Side-chain swaps in a nanobody against a Chishuiella changwenlii protein

The target is the Por secretion system C-terminal sorting domain-containing protein from Chishuiella changwenlii.

Target sequence: MKHVILFLSFFILTLGTASAQSRFDQDKAPISLYPNPASVSFTVKFESPSKINTVAVYSIIGNEVMSKKYEGNSKLNFNIQSLKKGKYIVRVFNNDGSTETLSLIKN

Starting nanobody, numbered sequentially along the chain: EVQLVESGGGLVQPGGSLRLSCAASGGISSNDDIGWFRQAPGKEREFVAAIYLFVKHTAYADSVKGRFTISADNSKNTAYLQMNSLKPEDTAVYYCAKRLGRGRYDWGQGTLVTVSS

A model of the two together, with the target as the first chain:
């Protein structure tokens, strides 16, 4: 049985592609979160076309504390006045099943 | 490497139901992200559903939302896709995948679902 790995070649990735930075080439632009730390609210900003479905905030043990469905805006704002001080996980769920994870510190 | 086996595919009439299983012989942990994808003839593979166990979240493609339900039973090392109200456009080979790390996924070999009168 030998799958497998035919892809070793896989990506060798490739790393080069990222450098073709001419104008247009972005990979997926990062998602940014600010301010961080935050006291009253924070914003998640989406820098490139994306297939975002939902952004949610979780406690460090994985309990959801708030979420918003993406509706085409370039930014989403979250009011966090009621959250206790501490660290939280912000997770972005994309329509293709992939996710991004960011940390948030609430003062 | 590939340690996922899908089962439960078959021929079913429109409006019918099927339950797909994905047996993960390497096990399912509480931090796993497990997904179902499908590929119809002549089309690219597309996302169907995912379960993100650590955060207890599930997600669905719009085309299946309300009709399909993903779940997992860690004690049986198996993820499931319950498919109800099936339509001819759901005909595809269905694959499960488990995320192994950044950019790496373990894929099953697929199970064929045909929805046809």
């Amino acid at each position: 049985m030998k799958h497998v790995i035919l892809f070793l070649s896989f990506f060798i990735l490739t790393l080069g592609t990222a450098s073709a930075q001419s104008r247009f080439d972005q990979d997926k632009a990062p998602i940014s979160l600010y301010p961080n730390p935050a006291s009253v609210s924070f914003t998640v900003k989406f820098e490139s076309p994306s297939k975002i479905n939902t952004v949610a905030v979780y406690s460090i043990i994985g309990n959801e504390v708030m979420s918003k469905k993406y509706e085409g805006n370039s930014k989403l704002n979250f009011n966090i006045q009621s959250l206790k001080k501490g660290k939280y996980i912000v997770r972005v769920f994309n329509n293709d099943g992939s996710t991004e994870t960011l940390s948030l510190i609430k003062n | 490497e590939v340690q996922l086996v899908e089962s439960g595919g078959g021929l079913v009439q429109p409006g019918g139901s099927l339950r797909l299983s994905c047996a993960a012989s390497g096990g399912i942990s509480s931090n796993d992200d497990i997904g179902w994808f499908r590929q119809a003839p002549g089309k690219e593979r597309e996302f169907v559903a995912a379960i993100y166990l650590f955060v207890k979240h599930t997600a669905y493609a719009d085309s299946v939302k309300g009709r399909f339900t993903i779940s997992a039973d860690n004690s049986k090392n198996t993820a499931y896709l319950q498919m109800n109200s099936l339509k001819p456009e759901d005909t595809a080979v269905y694959y499960c995948a488990k995320r192994l790390g950044r950019g790496r996924y373990d894929w099953g070999q697929g199970t064929l679902v045909t929805v046809s009168s």

All structures and binding outcomes here are computer predictions, and none has been measured.

The first step is Y52->F in the binder's CDR2, and of the two, the starting design and the variant, the starting design is predicted to bind far better. Y52 rests against target F93 and T99 and hydrogen bonds to the backbone of target G97. Phenylalanine keeps the ring but lacks the hydroxyl, which suggests that this hydrogen bond matters, although the variant cannot be placed reliably on the target. The starting design remains the current lead.

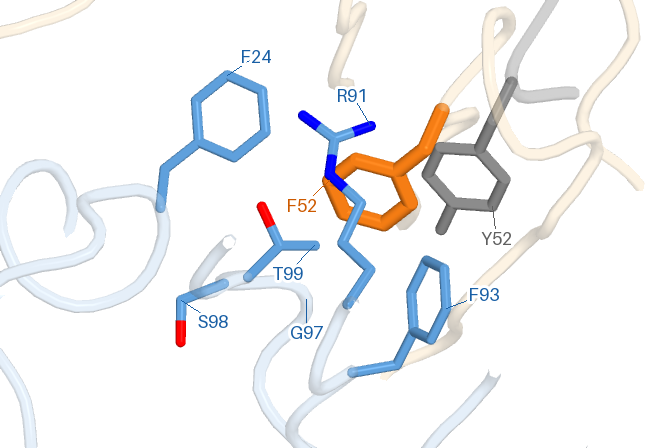
Binder Y52->F near target F93, G97 and T99, with the old side chain gray, the new one orange and target residues blue. Throughout, dashed lines are the polar contacts of just the one model drawn; only those that persist from model to model count as bonds in the text.

Taken on its own, F54->I appears to disfavor predicted binding strongly. In the current lead, this CDR2 ring lies against I61 and G62 in a target loop. Glycine leaves its backbone exposed, and a flat ring probably covers that surface better than branched isoleucine, hydrophobic though both are. The variant's own contacts are uncertain, and the swap is dropped.

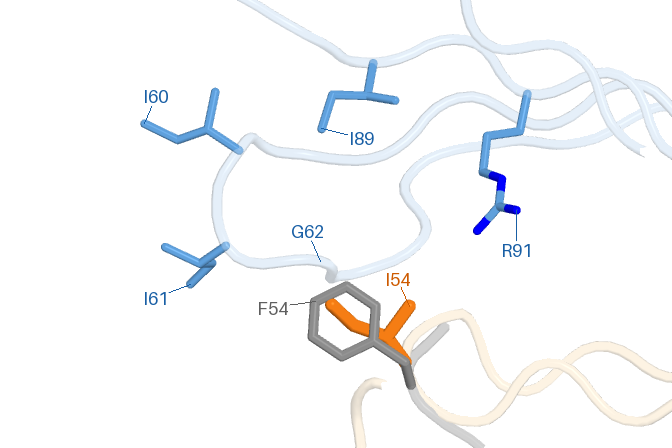
Binder F54->I beside target I61, G62 and I89.

Within the binder, Y52->L sharply decreases predicted affinity for the target. Leucine has neither the hydroxyl to reach target G97 nor an aromatic face to set against target F93. No dependable binding geometry emerges, but a simple hydrophobic filler seems insufficient here, and Y52 stays.

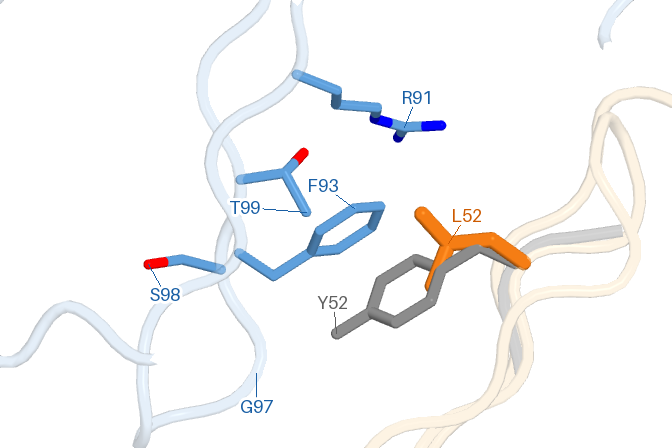
Binder Y52->L, overlaid on the current lead's pose, with target F93, G97 and T99.

In this model, D33->E + Y52->I + F54->D appears to leave the binder much worse at binding. D33, in CDR1, forms a salt bridge with target R91, and glutamate keeps that charge while extending it by one carbon. The other swaps remove both CDR2 rings and put an acid where the target offers hydrophobic I61. Any of these could hurt, and with the variant's placement unresolved I cannot separate them.

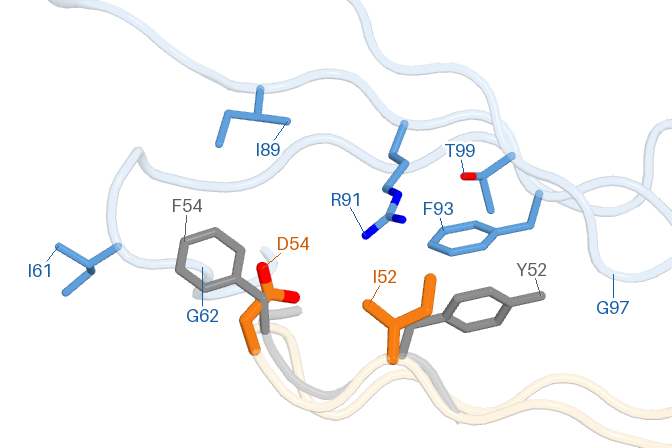
Binder Y52->I + F54->D, overlaid on the current lead's pose, with target I61, G62, F93 and T99.

Between the current lead and the D33->N + Y52->K + F54->Y variant, the better predicted binder is the lead, by a wide margin. Asparagine neutralizes the partner of target R91, lysine brings a positive charge into that arginine's neighborhood, and tyrosine adds a hydroxyl to the ring beside target I61. These are plausible liabilities, though there is no trustworthy complex to show which matters.

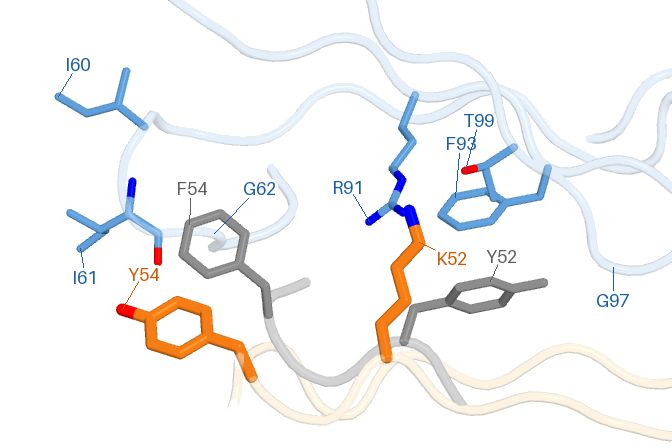
Binder Y52->K + F54->Y, overlaid on the current lead's pose, with target I61, G62, R91 and F93.

Taken together, D33->T + Y52->F + V55->A appears to weigh heavily against binding in the prediction. Binder V55, also in CDR2, sits against target Y58, and alanine would cover less of that ring. The set also gives up the salt bridge and includes Y52->F, already damaging alone, so this poorly defined complex says little about V55 itself.

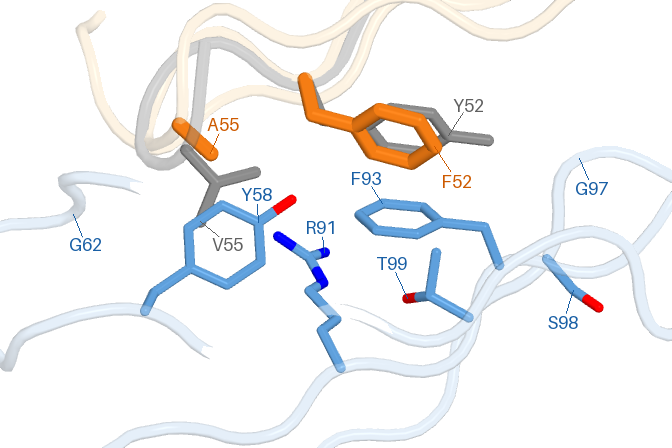
Binder Y52->F + V55->A, overlaid on the current lead's pose, with target Y58, F93 and G97.

The combination D33->S + F54->M + V55->T greatly lowers the binder's computed affinity. Y52 is intact this time, yet the nanobody finds no convincing seat. Serine cannot match the charge of target R91, methionine offers a flexible chain in place of the ring on target I61 and G62, and threonine puts a polar group by target Y58. Keeping the tyrosine apparently cannot make up for all that.

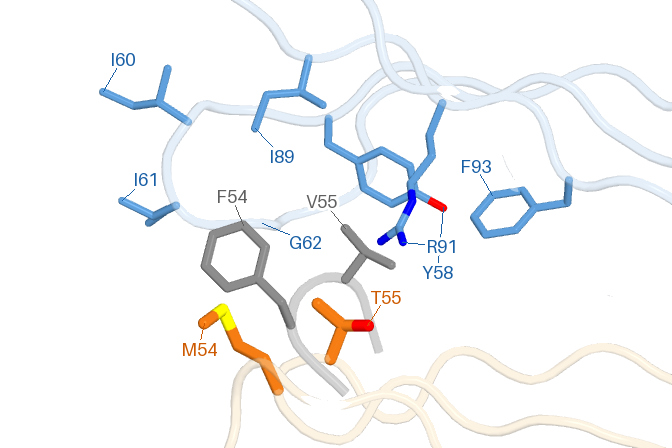
Binder F54->M + V55->T, overlaid on the current lead's pose, with target Y58, I61 and G62.

As modelled, D33->N alone leaves the binder far worse at binding the target. Asparagine is nearly the size of aspartate and can still hydrogen bond, but it is neutral. Although the variant's contacts cannot be read with confidence, the natural inference is that target R91 needs a negative charge opposite it.

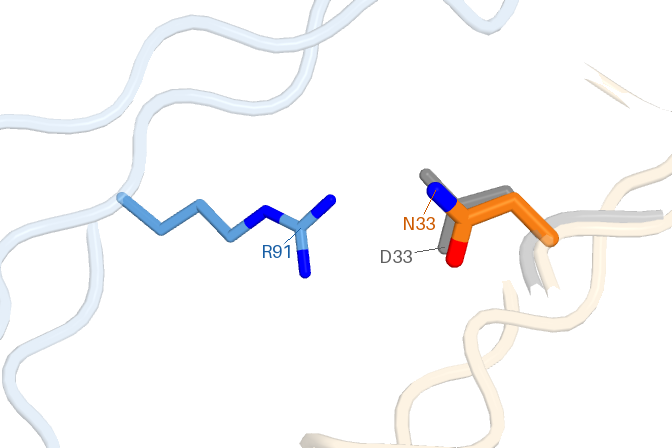
Binder D33->N, overlaid on the current lead's pose, with target R91.

Of the current lead and the H57->E variant, the lead is expected to be much the better binder. H57 in CDR2 leans on target F93. A carboxylate is a poor partner for an aromatic face and might also be repelled by nearby target E64, though the variant gives no firm structure to check this against. The starting design is still the current lead.

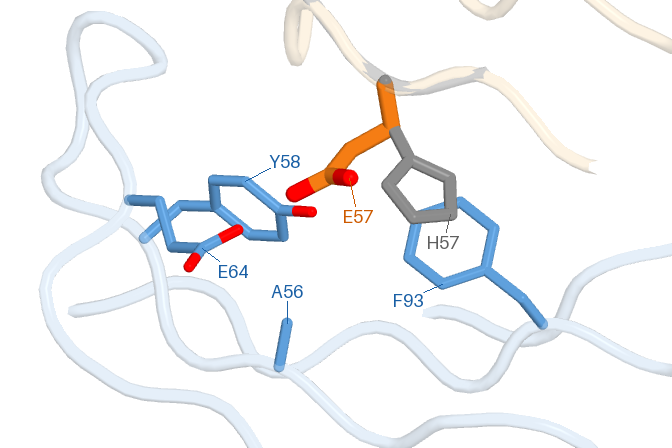
Binder H57->E, overlaid on the current lead's pose, with target Y58, E64 and F93.

On its own, K56->R appears to favor predicted binding. The CDR2 lysine only grazes target N63, whereas arginine hydrogen bonds to both N63 and the backbone of target G62. Its guanidinium spreads several donors across a plane, which probably suits the acceptors along this loop, the same one that binder F54 lies against. The variant becomes the current lead.

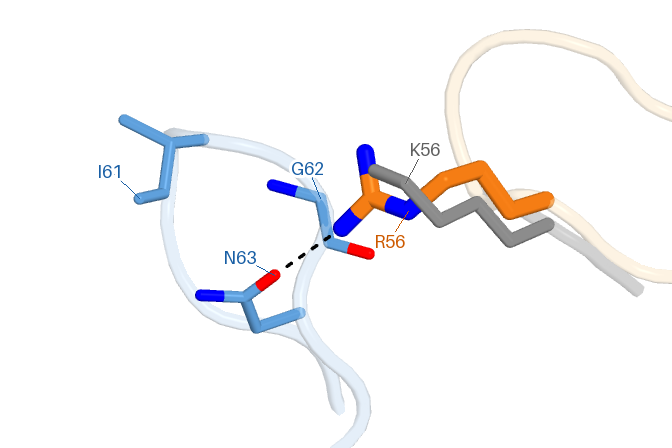
Binder K56->R beside target I61, G62 and N63.

Added to that design, N31->T + H57->R + T58->R increases predicted affinity. Binder R57 keeps the histidine's contact with target F93 and also reaches target T54. Positions 31 in CDR1 and 58 in CDR2 make no persistent contact before or after, and binder V55 loses a contact it had with target R91 in the previous lead. The longer reach of R57 is a tempting explanation, but no variant isolates it. All three swaps pass into the current lead.

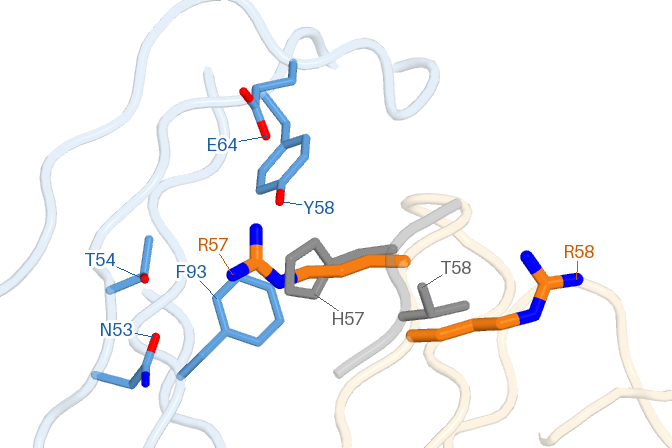
Binder H57->R + T58->R with target T54, E64 and F93.

In the model, F54->Q appears to leave the binder far less able to bind. In the current lead, F54 touches target I89 as well as I61 and G62. A polar amide is probably a poor substitute for a ring on this greasy patch, and the variant has no well-defined docking position. F54 is retained.

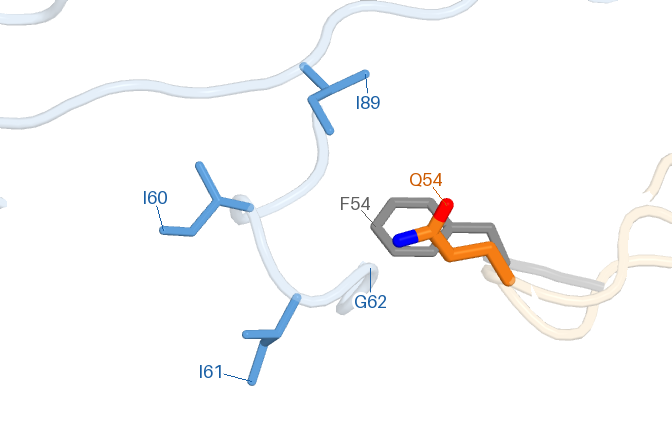
Binder F54->Q, overlaid on the current lead's pose, with target I61, G62 and I89.

Set against the Y52->M + F54->V + R104->N variant, the current lead is by far the better predicted binder. R104 in CDR3 has no lasting contact with the target, while the other swaps remove both rings and the hydrogen bond to target G97. Given the earlier single swaps I suspect the CDR2 changes, but the complex is too uncertain to clear R104->N.

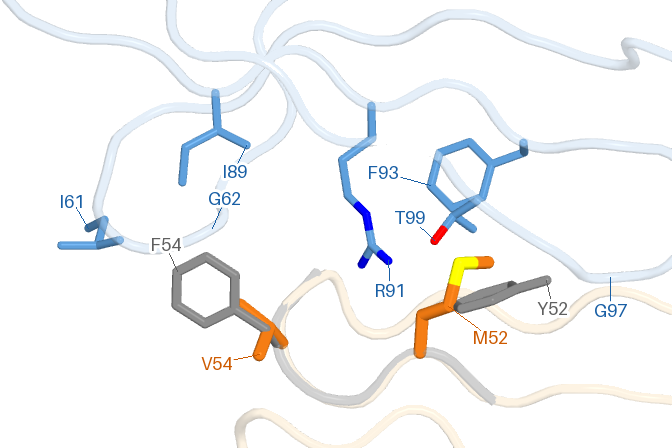
Binder Y52->M + F54->V, overlaid on the current lead's pose, with target I61, I89, F93 and G97.

By itself, D33->W appears to work strongly against modelled binding. It replaces the small acid paired with target R91 by a bulky neutral ring. Tryptophan can stack on arginine, but no credible arrangement appears here. Loss of the charge would account for both this result and D33->N, with crowding a possible extra cost.

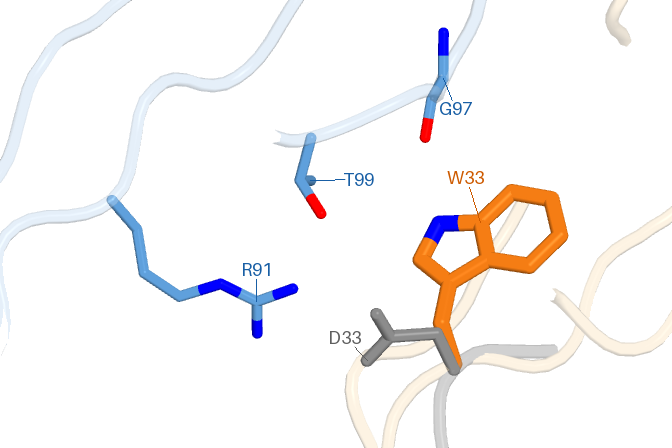
Binder D33->W, overlaid on the current lead's pose, with target R91, G97 and T99.

Within the binder's CDR3, R99->M raises computed affinity. The arginine hydrogen bonds to the backbone of target T99, but it also holds a positive charge close to target R91. Methionine merely brushes target G97, and a contact between binder R102 and target E100 disappears too. Since little new packing is gained, relief of charge repulsion likely outweighs the lost contacts. The swap joins the current lead.

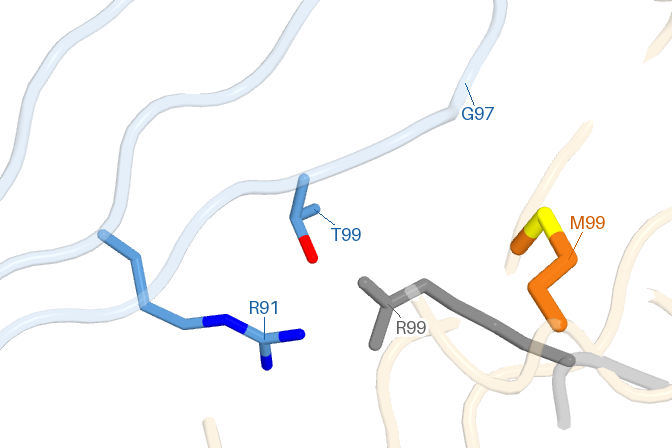
Binder R99->M near target R91, G97 and T99.

In this model, D33->K + Y52->F + F54->H appears to make the binder much worse at binding. Lysine would turn the attraction to target R91 into repulsion, phenylalanine cannot hydrogen bond to target G97, and histidine offers a smaller, more polar ring to target I61 and I89. The variant's placement is unreliable, the three effects cannot be separated, and none of the swaps is kept.

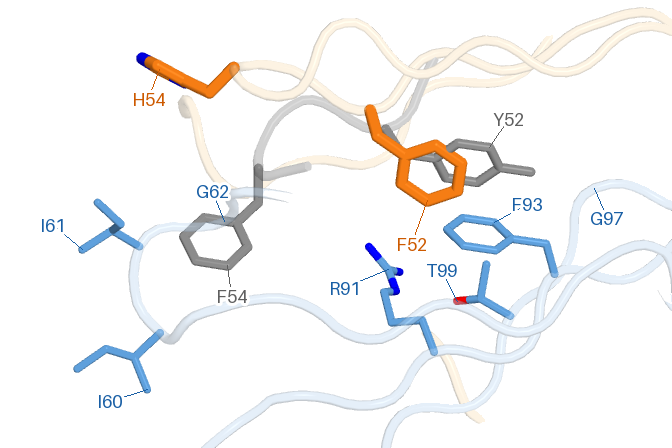
Binder Y52->F + F54->H, overlaid on the current lead's pose, with target I61, G62, F93 and G97.

The best design overall carries N31->T + K56->R + H57->R + T58->R + R99->M. It is predicted to bind far better than the start, with a confidently modelled interface.

Final sequence: EVQLVESGGGLVQPGGSLRLSCAASGGISSTDDIGWFRQAPGKEREFVAAIYLFVRRRAYADSVKGRFTISADNSKNTAYLQMNSLKPEDTAVYYCAKMLGRGRYDWGQGTLVTVSS

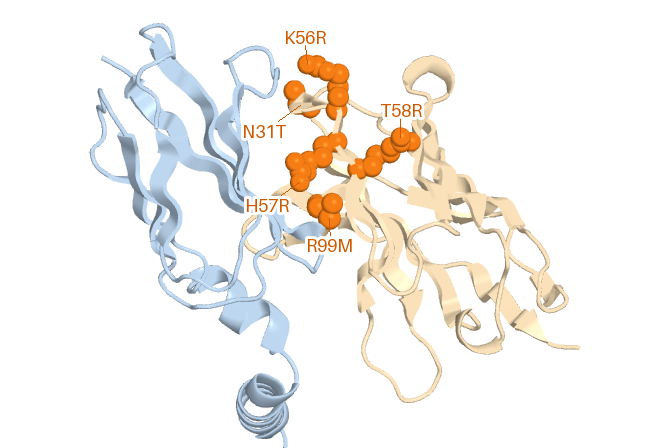
The whole final complex, with the target pale blue, the binder pale orange and side chains that differ from the start as orange spheres.

For this target, the predictions favor an interface carried mainly by CDR2, plus an aspartate at binder position 33 opposite target R91. They favor tyrosine at 52, with its ring on target F93 and T99 and its hydroxyl available to the G97 backbone, and phenylalanine at 54 against target I61, G62 and I89. Arginine is preferred to lysine at 56, where it hydrogen bonds to target G62 and N63. Arginine also fits at 57, across target T54 and F93, though its support comes from a combined swap. Binder V55 on target Y58 and framework F47 on target D96 and G97 complete the surface, but neither is tested alone.

The predictions argue against removing the charge at binder position 33, the hydroxyl at 52 or the ring at 54, even by conservative-looking swaps, and against glutamate at 57. They also suggest keeping positive charge away from target R91: at binder position 99, neutral methionine is favored over arginine even at the price of a hydrogen bond.